Mutating an antibody Fv against a Sphingomonas PqqD family protein

The target is a PqqD family protein from Sphingomonas, and the sequence used here may be just one domain of it.

Target sequence: MEHVEASKLMVRRGAGLIEAEVDGEMVGLHIQNGTCYSFNSTAAAIWKLVEDEKTLAEICAVLSDDFEIEADECEADVRVLLDDLASDGLVVLSAA

The binder is an antibody Fv, with VH and VL each numbered sequentially along the chain.

Starting design: VH: EVQLLESGPELVRLGASVKVSCKASGYTDTSFLLYWVKQSHGKSLEWIGYIFDAFRYTSYNQKFKGKATLTVDKSSSTAFMHLNSLTSEDSAVYYCARQYASFGGRAKVYYWGQGTSVTVSS VL: DIVMTQAAPSVPVTPGESVSISCRSSKSVLNENGNSVLYWFLQRPGQSPQLLIYRLSNRASGVPDRFSGSGSGTAFTLRISKVEAEDVGVYYCMQQLEVPLTFGGGTKLDVK

Co-folded model of the target and the binder:
Amino acid sequence: MEHVEASKLMVRRGAGLIEAEVDGEMVGLHIQNGTCYSFNSTAAAIWKLVEDEKTLAEICAVLSDDFEIEADECEADVRVLLDDLASDGLVVLSAA
Amino acid sequence: EVQLLESGPELVRLGASVKVSCKASGYTDTSFLLYWVKQSHGKSLEWIGYIFDAFRYTSYNQKFKGKATLTVDKSSSTAFMHLNSLTSEDSAVYYCARQYASFGGRAKVYYWGQGTSVTVSS
Amino acid sequence: DIVMTQAAPSVPVTPGESVSISCRSSKSVLNENGNSVLYWFLQRPGQSPQLLIYRLSNRASGVPDRFSGSGSGTAFTLRISKVEAEDVGVYYCMQQLEVPLTFGGGTKLDVK
């Protein structure tokens, strides 16, 4: 996945995570593995964006605009975050 | 720093019930998820279940359904495990434990209580 | 349920030597992205368990680099290089792919 172009890297939610806002922060429970997660603002924004499957390019286009981040820095940061989420099974990464 | 303090040792009669507590400190109660684990003397660890207060959600190992009931008192940041109809097979040390994880590559941490010894006497 | 098996109930070791502790699962503990959701804990005498390794090979905070985890599919190894006297205790593997979370039977490290 690390060499897949942003326009071809598909991101979808993994099954089993339920989320809520608690005291102004987004938290999640992964029902199948019994793990609690806290989301920073960037992770929460990504999670909301991938309610439907998106490409990395689509995610970065929204985030770079919303957070006033340069496009190439945004892509690098989002890739690191997506790999972290995927390691725990919260998202599933695939090549188109 | 999260600390989990469990209630003290219990000596209980066959057929009775017991309630073990696990008080959490050093964190916000907004992400209060606790596991309960049984360790019989000289034996391995058995996962009993978890309770997640934010969603009022519980999940039980099938082996412990009907034996254990998990609850949380949010105002005191205390979780409870109630064991009913005690037999000698229920004599064990019971741990509460909590996993903490956040996004961004932070380390995963597991916190464990000190354990509560439950001894069932005939 | 996923059954976790540690075939060796104890392993003797001399301080300064290396040791490996094995664990097997009854089915794959890989998530959809191919990551093993396999944990290792140490329970020192008279103490609660403590996390050593999460998701196969990641050391928990404060765990020395002489501890390493590896494996694939359904077979897992915890390696301890240059064993120290403080490494005495029982080592448990655990899967956290799906509830119920399940532990291996434990392997006691007999130092000396």

The site on the target has two sides. VH mostly faces a set of strands bearing Ile18, Ala20, Leu29 and Gly34 through Phe39. VL faces the loop around Gln32, the end of a helix at Ala86, Ser87 and Asp88, and the strand that follows. Nothing here comes from a binding measurement: every structure and effect is predicted. Each mutant is compared with the parent sequence, meaning the best design so far.

Introduce tyrosine in place of VH Phe52 and what you get is no real shift in predicted binding. Both rings lie against the target's Leu29 and Cys36, and the added hydroxyl finds no hydrogen-bond partner on the target. A few contacts appear elsewhere, but the parent sequence stands.

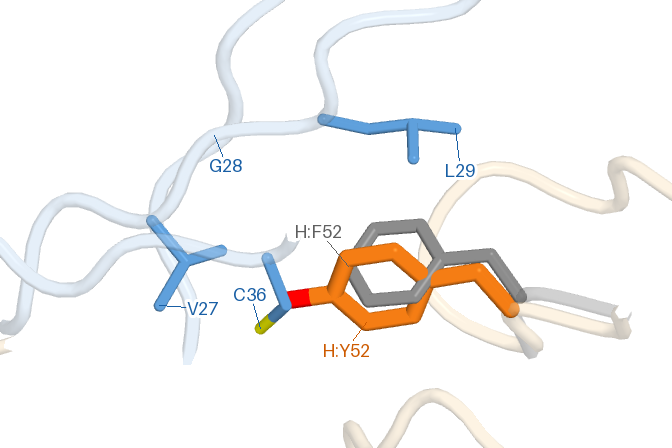
Tyrosine (orange) in place of VH Phe52 (gray), with the target's Val27, Gly28, Leu29 and Cys36 in blue. Here and below, any dashes link polar atoms that lie close in one sampled model; the discussion ignores those that don't recur across predictions.

With tyrosine in place of VL Asn35, predicted binding moves upward. The asparagine only grazes the target's Ala86 and Ser87, whereas the longer, flatter tyrosine rests against both. VL Arg55 also gains a hydrogen bond to Ser87. The ring probably fills space at the helix end that the small amide leaves open. This mutant becomes the parent sequence.

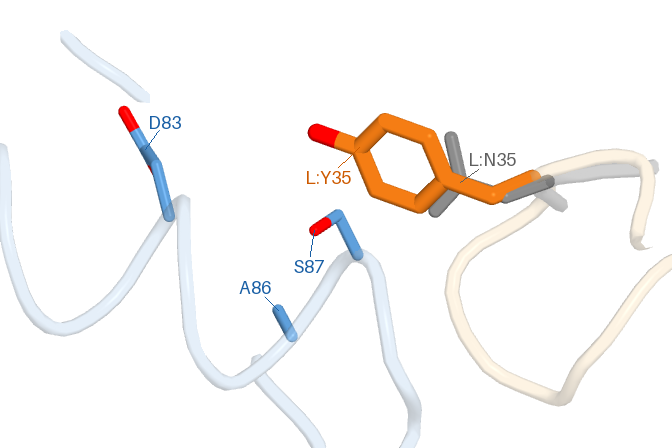
Tyrosine in place of VL Asn35, with target Asp83, Ala86 and Ser87.

Predicted affinity with proline in place of VH Tyr100 turns out higher. The tyrosine has no steady contact with the target and the proline merely brushes Cys36, so direct contact explains little. Next door, VH Ala101 now settles against Cys36, although VL Gln96 loses its hydrogen bond to the target's Thr35. Proline restricts the backbone and may hold CDR-H3 in a useful shape. The mutation is carried forward.

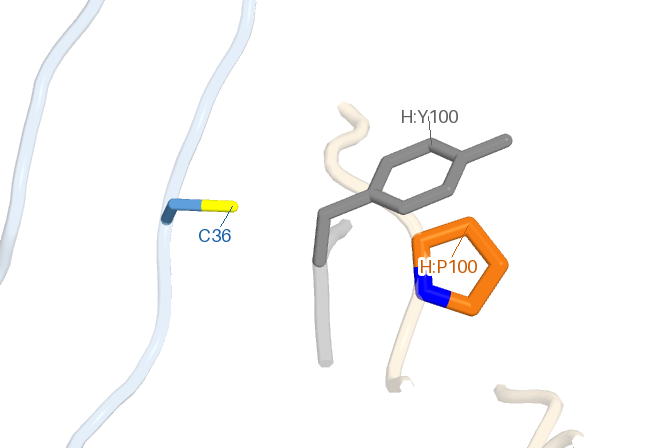
Proline in place of VH Tyr100, with target Cys36.

Put serine in place of VL Arg55 and modelled binding stays about level. The arginine lies against the target's Ser87, hydrogen-bonds to it and forms a salt bridge with Asp88; serine keeps none of this. Exposed salt bridges often contribute little because water competes for both charges, which may be the case here. The parent sequence keeps its arginine.

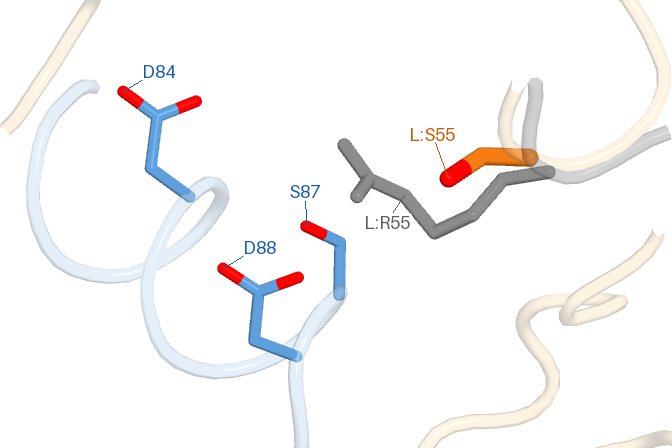
Serine in place of VL Arg55, with target Asp84, Ser87 and Asp88.

For serine in place of VH Thr30, the prediction points neither up nor down. Threonine sits at the rim, just skimming the target's Val22, Asp23, Glu25 and Val27. Serine makes a hydrogen bond to Glu25, but that plausibly does little more than replace one to water. It is not adopted.

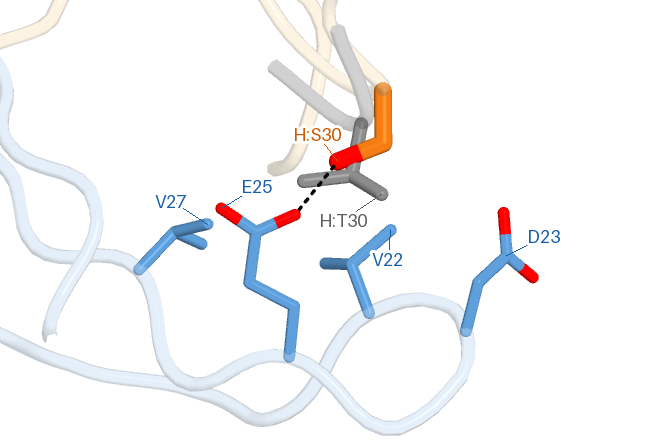
Serine in place of VH Thr30, with target Val22, Asp23, Glu25 and Val27.

With tyrosine in place of VH Phe103 and isoleucine in place of VL Asn33, computed affinity comes out lower. Phe103 nestles among the target's Phe39, Ala43, Leu85 and Leu90; tyrosine leaves Phe39, touches more of the helix and hydrogen-bonds to Asn40. Asn33 hydrogen-bonds to the target backbone at Ala86, Val91 and Leu93, which isoleucine's side chain cannot do, and VL Asn31 loses its backbone bonds too. Those losses are a likely cause, but this mutant alone cannot separate the mutations. Neither is kept.

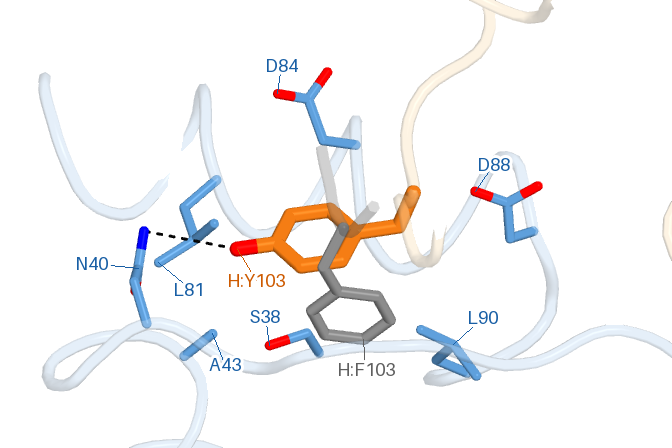
Tyrosine in place of VH Phe103, with the old binder laid onto the new pose and target Asn40, Ala43, Leu81, Asp84, Asp88 and Leu90.

Introduce isoleucine in place of VH Leu33 and you get much the same predicted binding. Leucine touches the target's Thr35 and Cys36, while its isomer touches Gly34 and Cys36. Either hydrophobic shape seems able to cover this stretch of strand, and leucine stays.

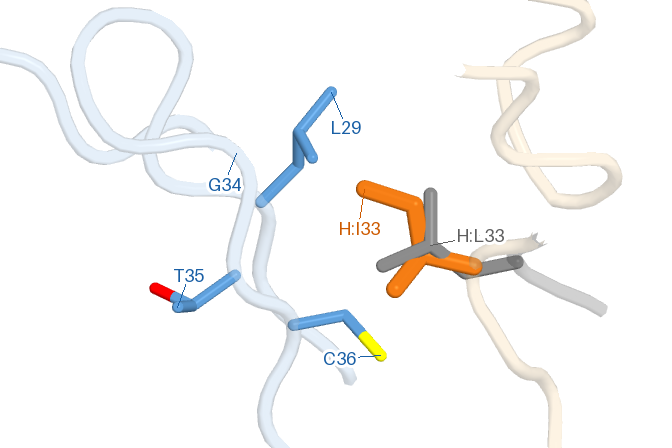
Isoleucine in place of VH Leu33, with target Leu29, Gly34, Thr35 and Cys36.

Isoleucine in place of VH Phe52 leaves expected binding about where it was. It meets the target's Leu29 and Cys36 just as the ring does. Taken with the tyrosine mutant, this suggests that the patch needs hydrophobic cover, aromatic or otherwise. The parent sequence is unchanged.

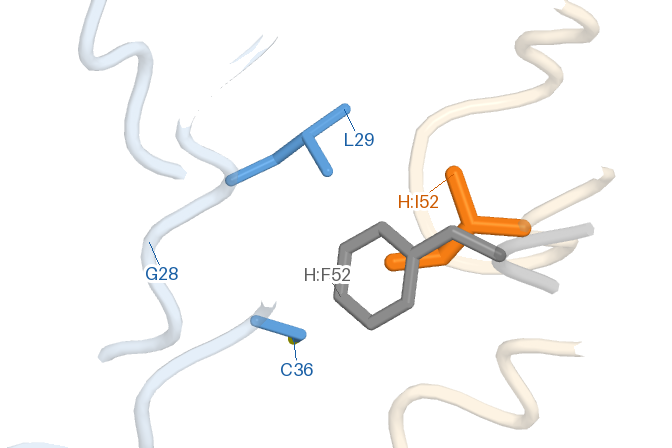
Isoleucine in place of VH Phe52, with target Gly28, Leu29 and Cys36.

Predicted affinity following the substitution of tyrosine for VL Asn33 turns out lower. Tyrosine reaches the target's Gly89 and Val92 and hydrogen-bonds to the Gly89 backbone, but gives up the bonds to Ala86, Val91 and Leu93. VL Asn31 and VL Tyr35 also lose hold of Ala86. A compact amide can both donate and accept hydrogen bonds at close range, and a distant hydroxyl appears to be a poor substitute. Asparagine stays.

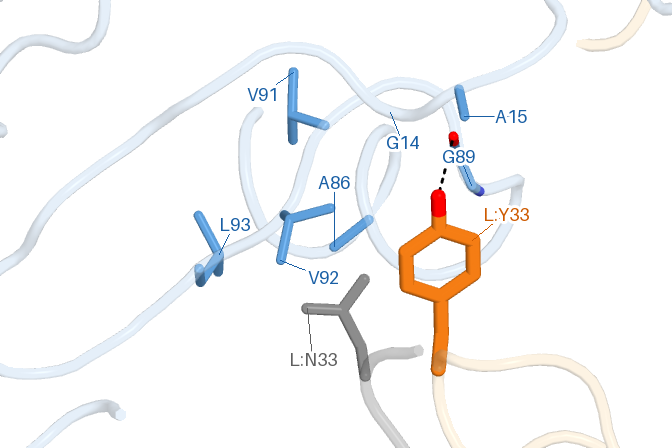
Tyrosine in place of VL Asn33, with target Ala86, Gly89, Val91, Val92 and Leu93.

Introduce isoleucine in place of VL Asn33, this time alone, and what you get is a large decline in predicted binding. Isoleucine only leans on the target's Ser87. The asparagine's backbone hydrogen bonds vanish, as do those from VL Asn31 to Ala86 and Ser87, probably leaving polar groups poorly paired beside a hydrophobic side chain. This mutation is enough to account for the earlier double mutant's decline, which VH Tyr103 may even have softened. The mutant is set aside.

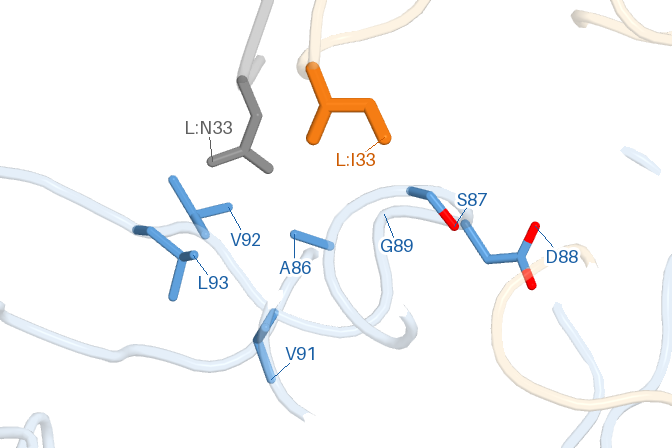
Isoleucine in place of VL Asn33, with target Ala86, Ser87, Val91 and Leu93.

Combine lysine in place of VH Phe55 with arginine in place of VH Gly104, and the prediction shows no clear movement. Phe55 spreads over the target's Ile18 to Ala20 and Val27 to Leu29, while lysine retains only Ile18 and Ala20. Gly104 hardly reaches Leu81 and Asp84, and arginine extends to Val80 without forming a salt bridge. Both mutations may be neutral, or they may cancel. Neither is carried forward.

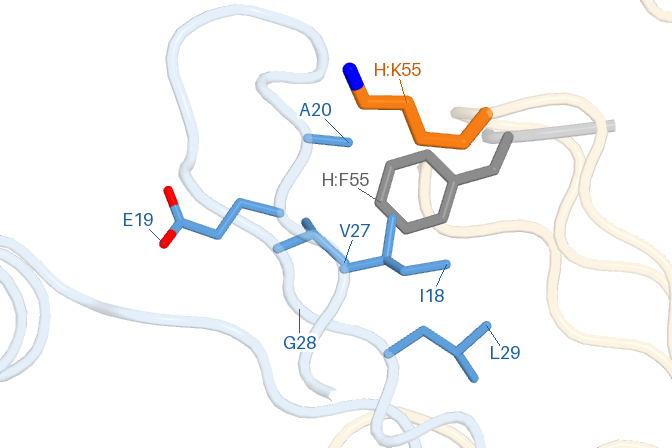
Lysine in place of VH Phe55, with target Ile18, Glu19, Ala20, Val27, Gly28 and Leu29.

With lysine in place of VL Glu32 and phenylalanine in place of VL Tyr35, modelled affinity turns out far lower. Glu32 forms a salt bridge with the target's Arg12 and touches Val92; lysine, carrying the same charge as Arg12, ends up against Ala15. In the parent sequence's model, Tyr35 hydrogen-bonds to the target's Asp83. Phenylalanine lacks that hydroxyl and shifts from Ala86 and Ser87 to Asp88 and Gly89. Charge reversal and the missing hydroxyl could each contribute, and both mutations are dropped.

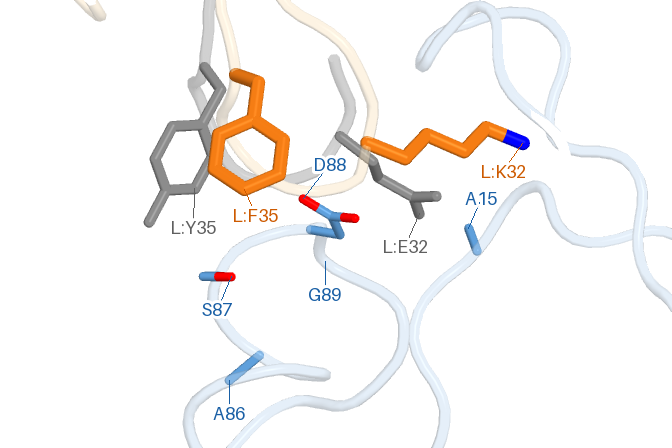
Phenylalanine in place of VL Tyr35 and lysine in place of VL Glu32, with the old binder laid onto the new pose and target Ala15, Ala86, Ser87, Asp88 and Gly89.

Put leucine in place of VH Phe55 and there is no appreciable shift in expected binding. Leucine still covers the target's Ile18, Glu19 and Ala20 but falls short of Val27, Gly28 and Leu29. VH Leu33 picks up Leu29, which may compensate. The parent sequence keeps phenylalanine.

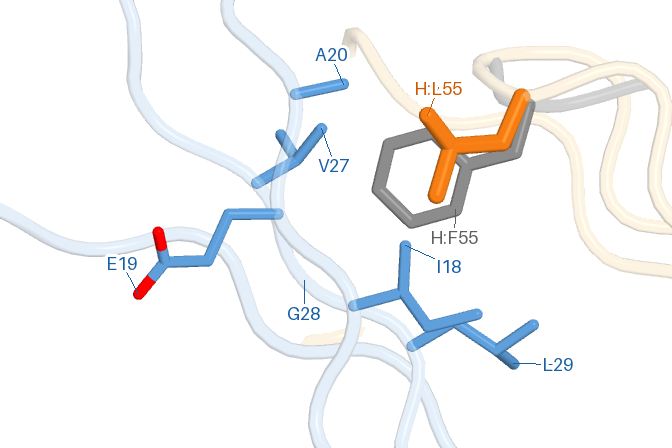
Leucine in place of VH Phe55, with target Ile18 to Ala20, Val22's neighboring strand residues Val27 and Gly28, and Leu29.

Leucine in place of VL Tyr35 sends predicted binding downward. It retains the target's Ser87 but loses Ala86 and the hydrogen bond to Asp83. VL Asn31 and VL Arg55 also lose hydrogen bonds to this helix. Since both asparagine and leucine fare worse than tyrosine, the position seems to reward a long ring with a polar tip. Tyrosine stays.

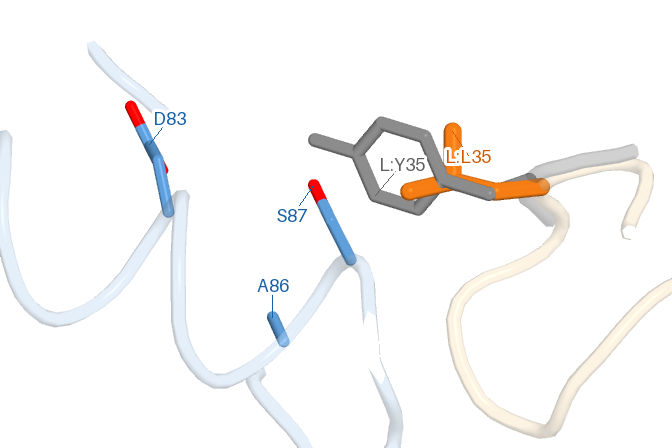
Leucine in place of VL Tyr35, with target Asp83, Ala86 and Ser87.

Computed affinity with proline in place of VH Phe103 turns out essentially unchanged. The ring's contacts with the target's Phe39, Ala43, Leu85 and Leu90 disappear, and proline only skims Ser38 and Asn40. VH Arg106 gains a salt bridge to the target's Asp84, but the contacts do not really explain why losing so much packing costs so little. The mutation is not adopted.

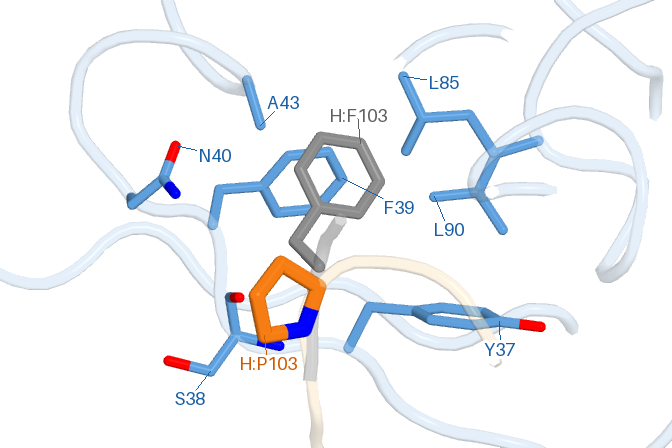
Proline in place of VH Phe103, with target Ser38, Phe39, Asn40, Ala43, Leu85 and Leu90.

Introduce proline in place of VH Gly104 along with phenylalanine in place of VL Leu101, and you get an improvement in predicted binding. Where glycine has almost no contact, proline tucks against the target's Tyr37, Phe39, Leu85 and Leu90. Where leucine grazes the target's Asn33, phenylalanine lies against both Asn33 and Gly34, and VL Val99 adds a hydrogen bond to the target's Gln32. Better filling of either surface, or a stiffer CDR-H3, could be responsible, so the credit belongs to the pair. Both join the parent sequence.

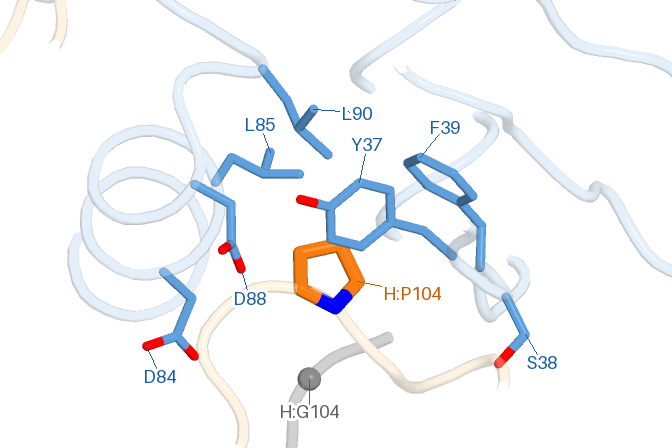
Proline in place of VH Gly104, with the old binder laid onto the new pose and target Tyr37, Phe39, Leu85 and Leu90.

On this new parent sequence, leucine in place of VH Phe55 moves the prediction in neither direction. Again it holds the target's Ile18 to Ala20 and releases Val27 to Leu29, this time with VH Tyr57 gaining Ile18. The ring's wider reach appears dispensable in both backgrounds, though with no gain from leucine, phenylalanine remains.

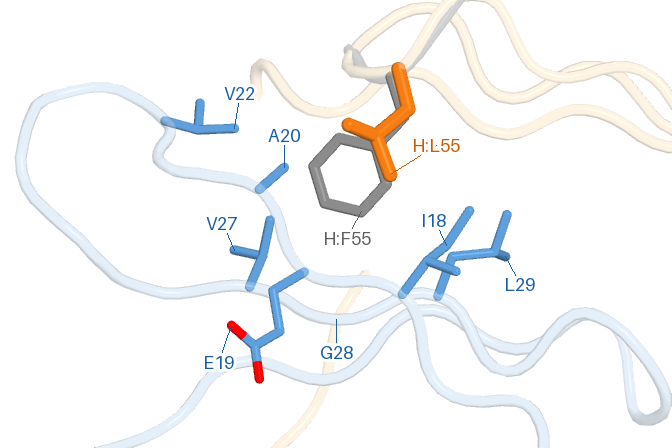
Leucine in place of VH Phe55, with target Ile18, Ala20, Val22, Val27 and Leu29.

The best design overall carries VH Pro100, VH Pro104, VL Tyr35 and VL Phe101. It is predicted to bind far better than the starting design, and its interface is modelled with confidence.

Final design: VH: EVQLLESGPELVRLGASVKVSCKASGYTDTSFLLYWVKQSHGKSLEWIGYIFDAFRYTSYNQKFKGKATLTVDKSSSTAFMHLNSLTSEDSAVYYCARQPASFPGRAKVYYWGQGTSVTVSS VL: DIVMTQAAPSVPVTPGESVSISCRSSKSVLNENGYSVLYWFLQRPGQSPQLLIYRLSNRASGVPDRFSGSGSGTAFTLRISKVEAEDVGVYYCMQQLEVPFTFGGGTKLDVK

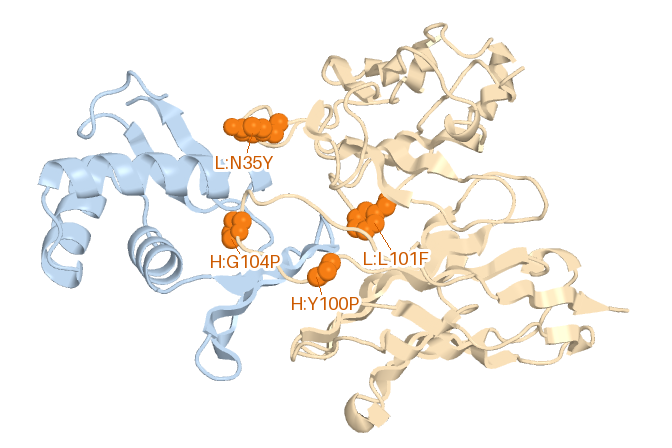
The whole final complex, with the target pale blue, the binder pale orange and the side chains that differ from the start as orange spheres.

The predictions favor, most clearly, a close polar fit between CDR-L1 and the end of the target's helix. Keep asparagine at VL 33 for the backbone of Ala86, Val91 and Leu93, supported by VL Asn31, and tyrosine at VL 35 against Ala86 and Ser87. Avoid isoleucine or tyrosine at VL 33 and smaller side chains at VL 35. Keeping VL Glu32 opposite the target's Arg12 is prudent, although its charge reversal appears only in a double mutant.

They also favor proline at VH 100, and the pairing of VH Pro104 in the hydrophobic patch of the target's Tyr37, Phe39, Leu85 and Leu90 with VL Phe101 over its Asn33 and Gly34. Across the target's Ile18, Leu29 and Cys36, the hydrophobic side chains tried at VH 33, 52 and 55 serve about equally. VH 30, VH 103 and VL 55 also tolerate the single mutations tried, so a contact seen in a model is not always one that predicted binding depends on.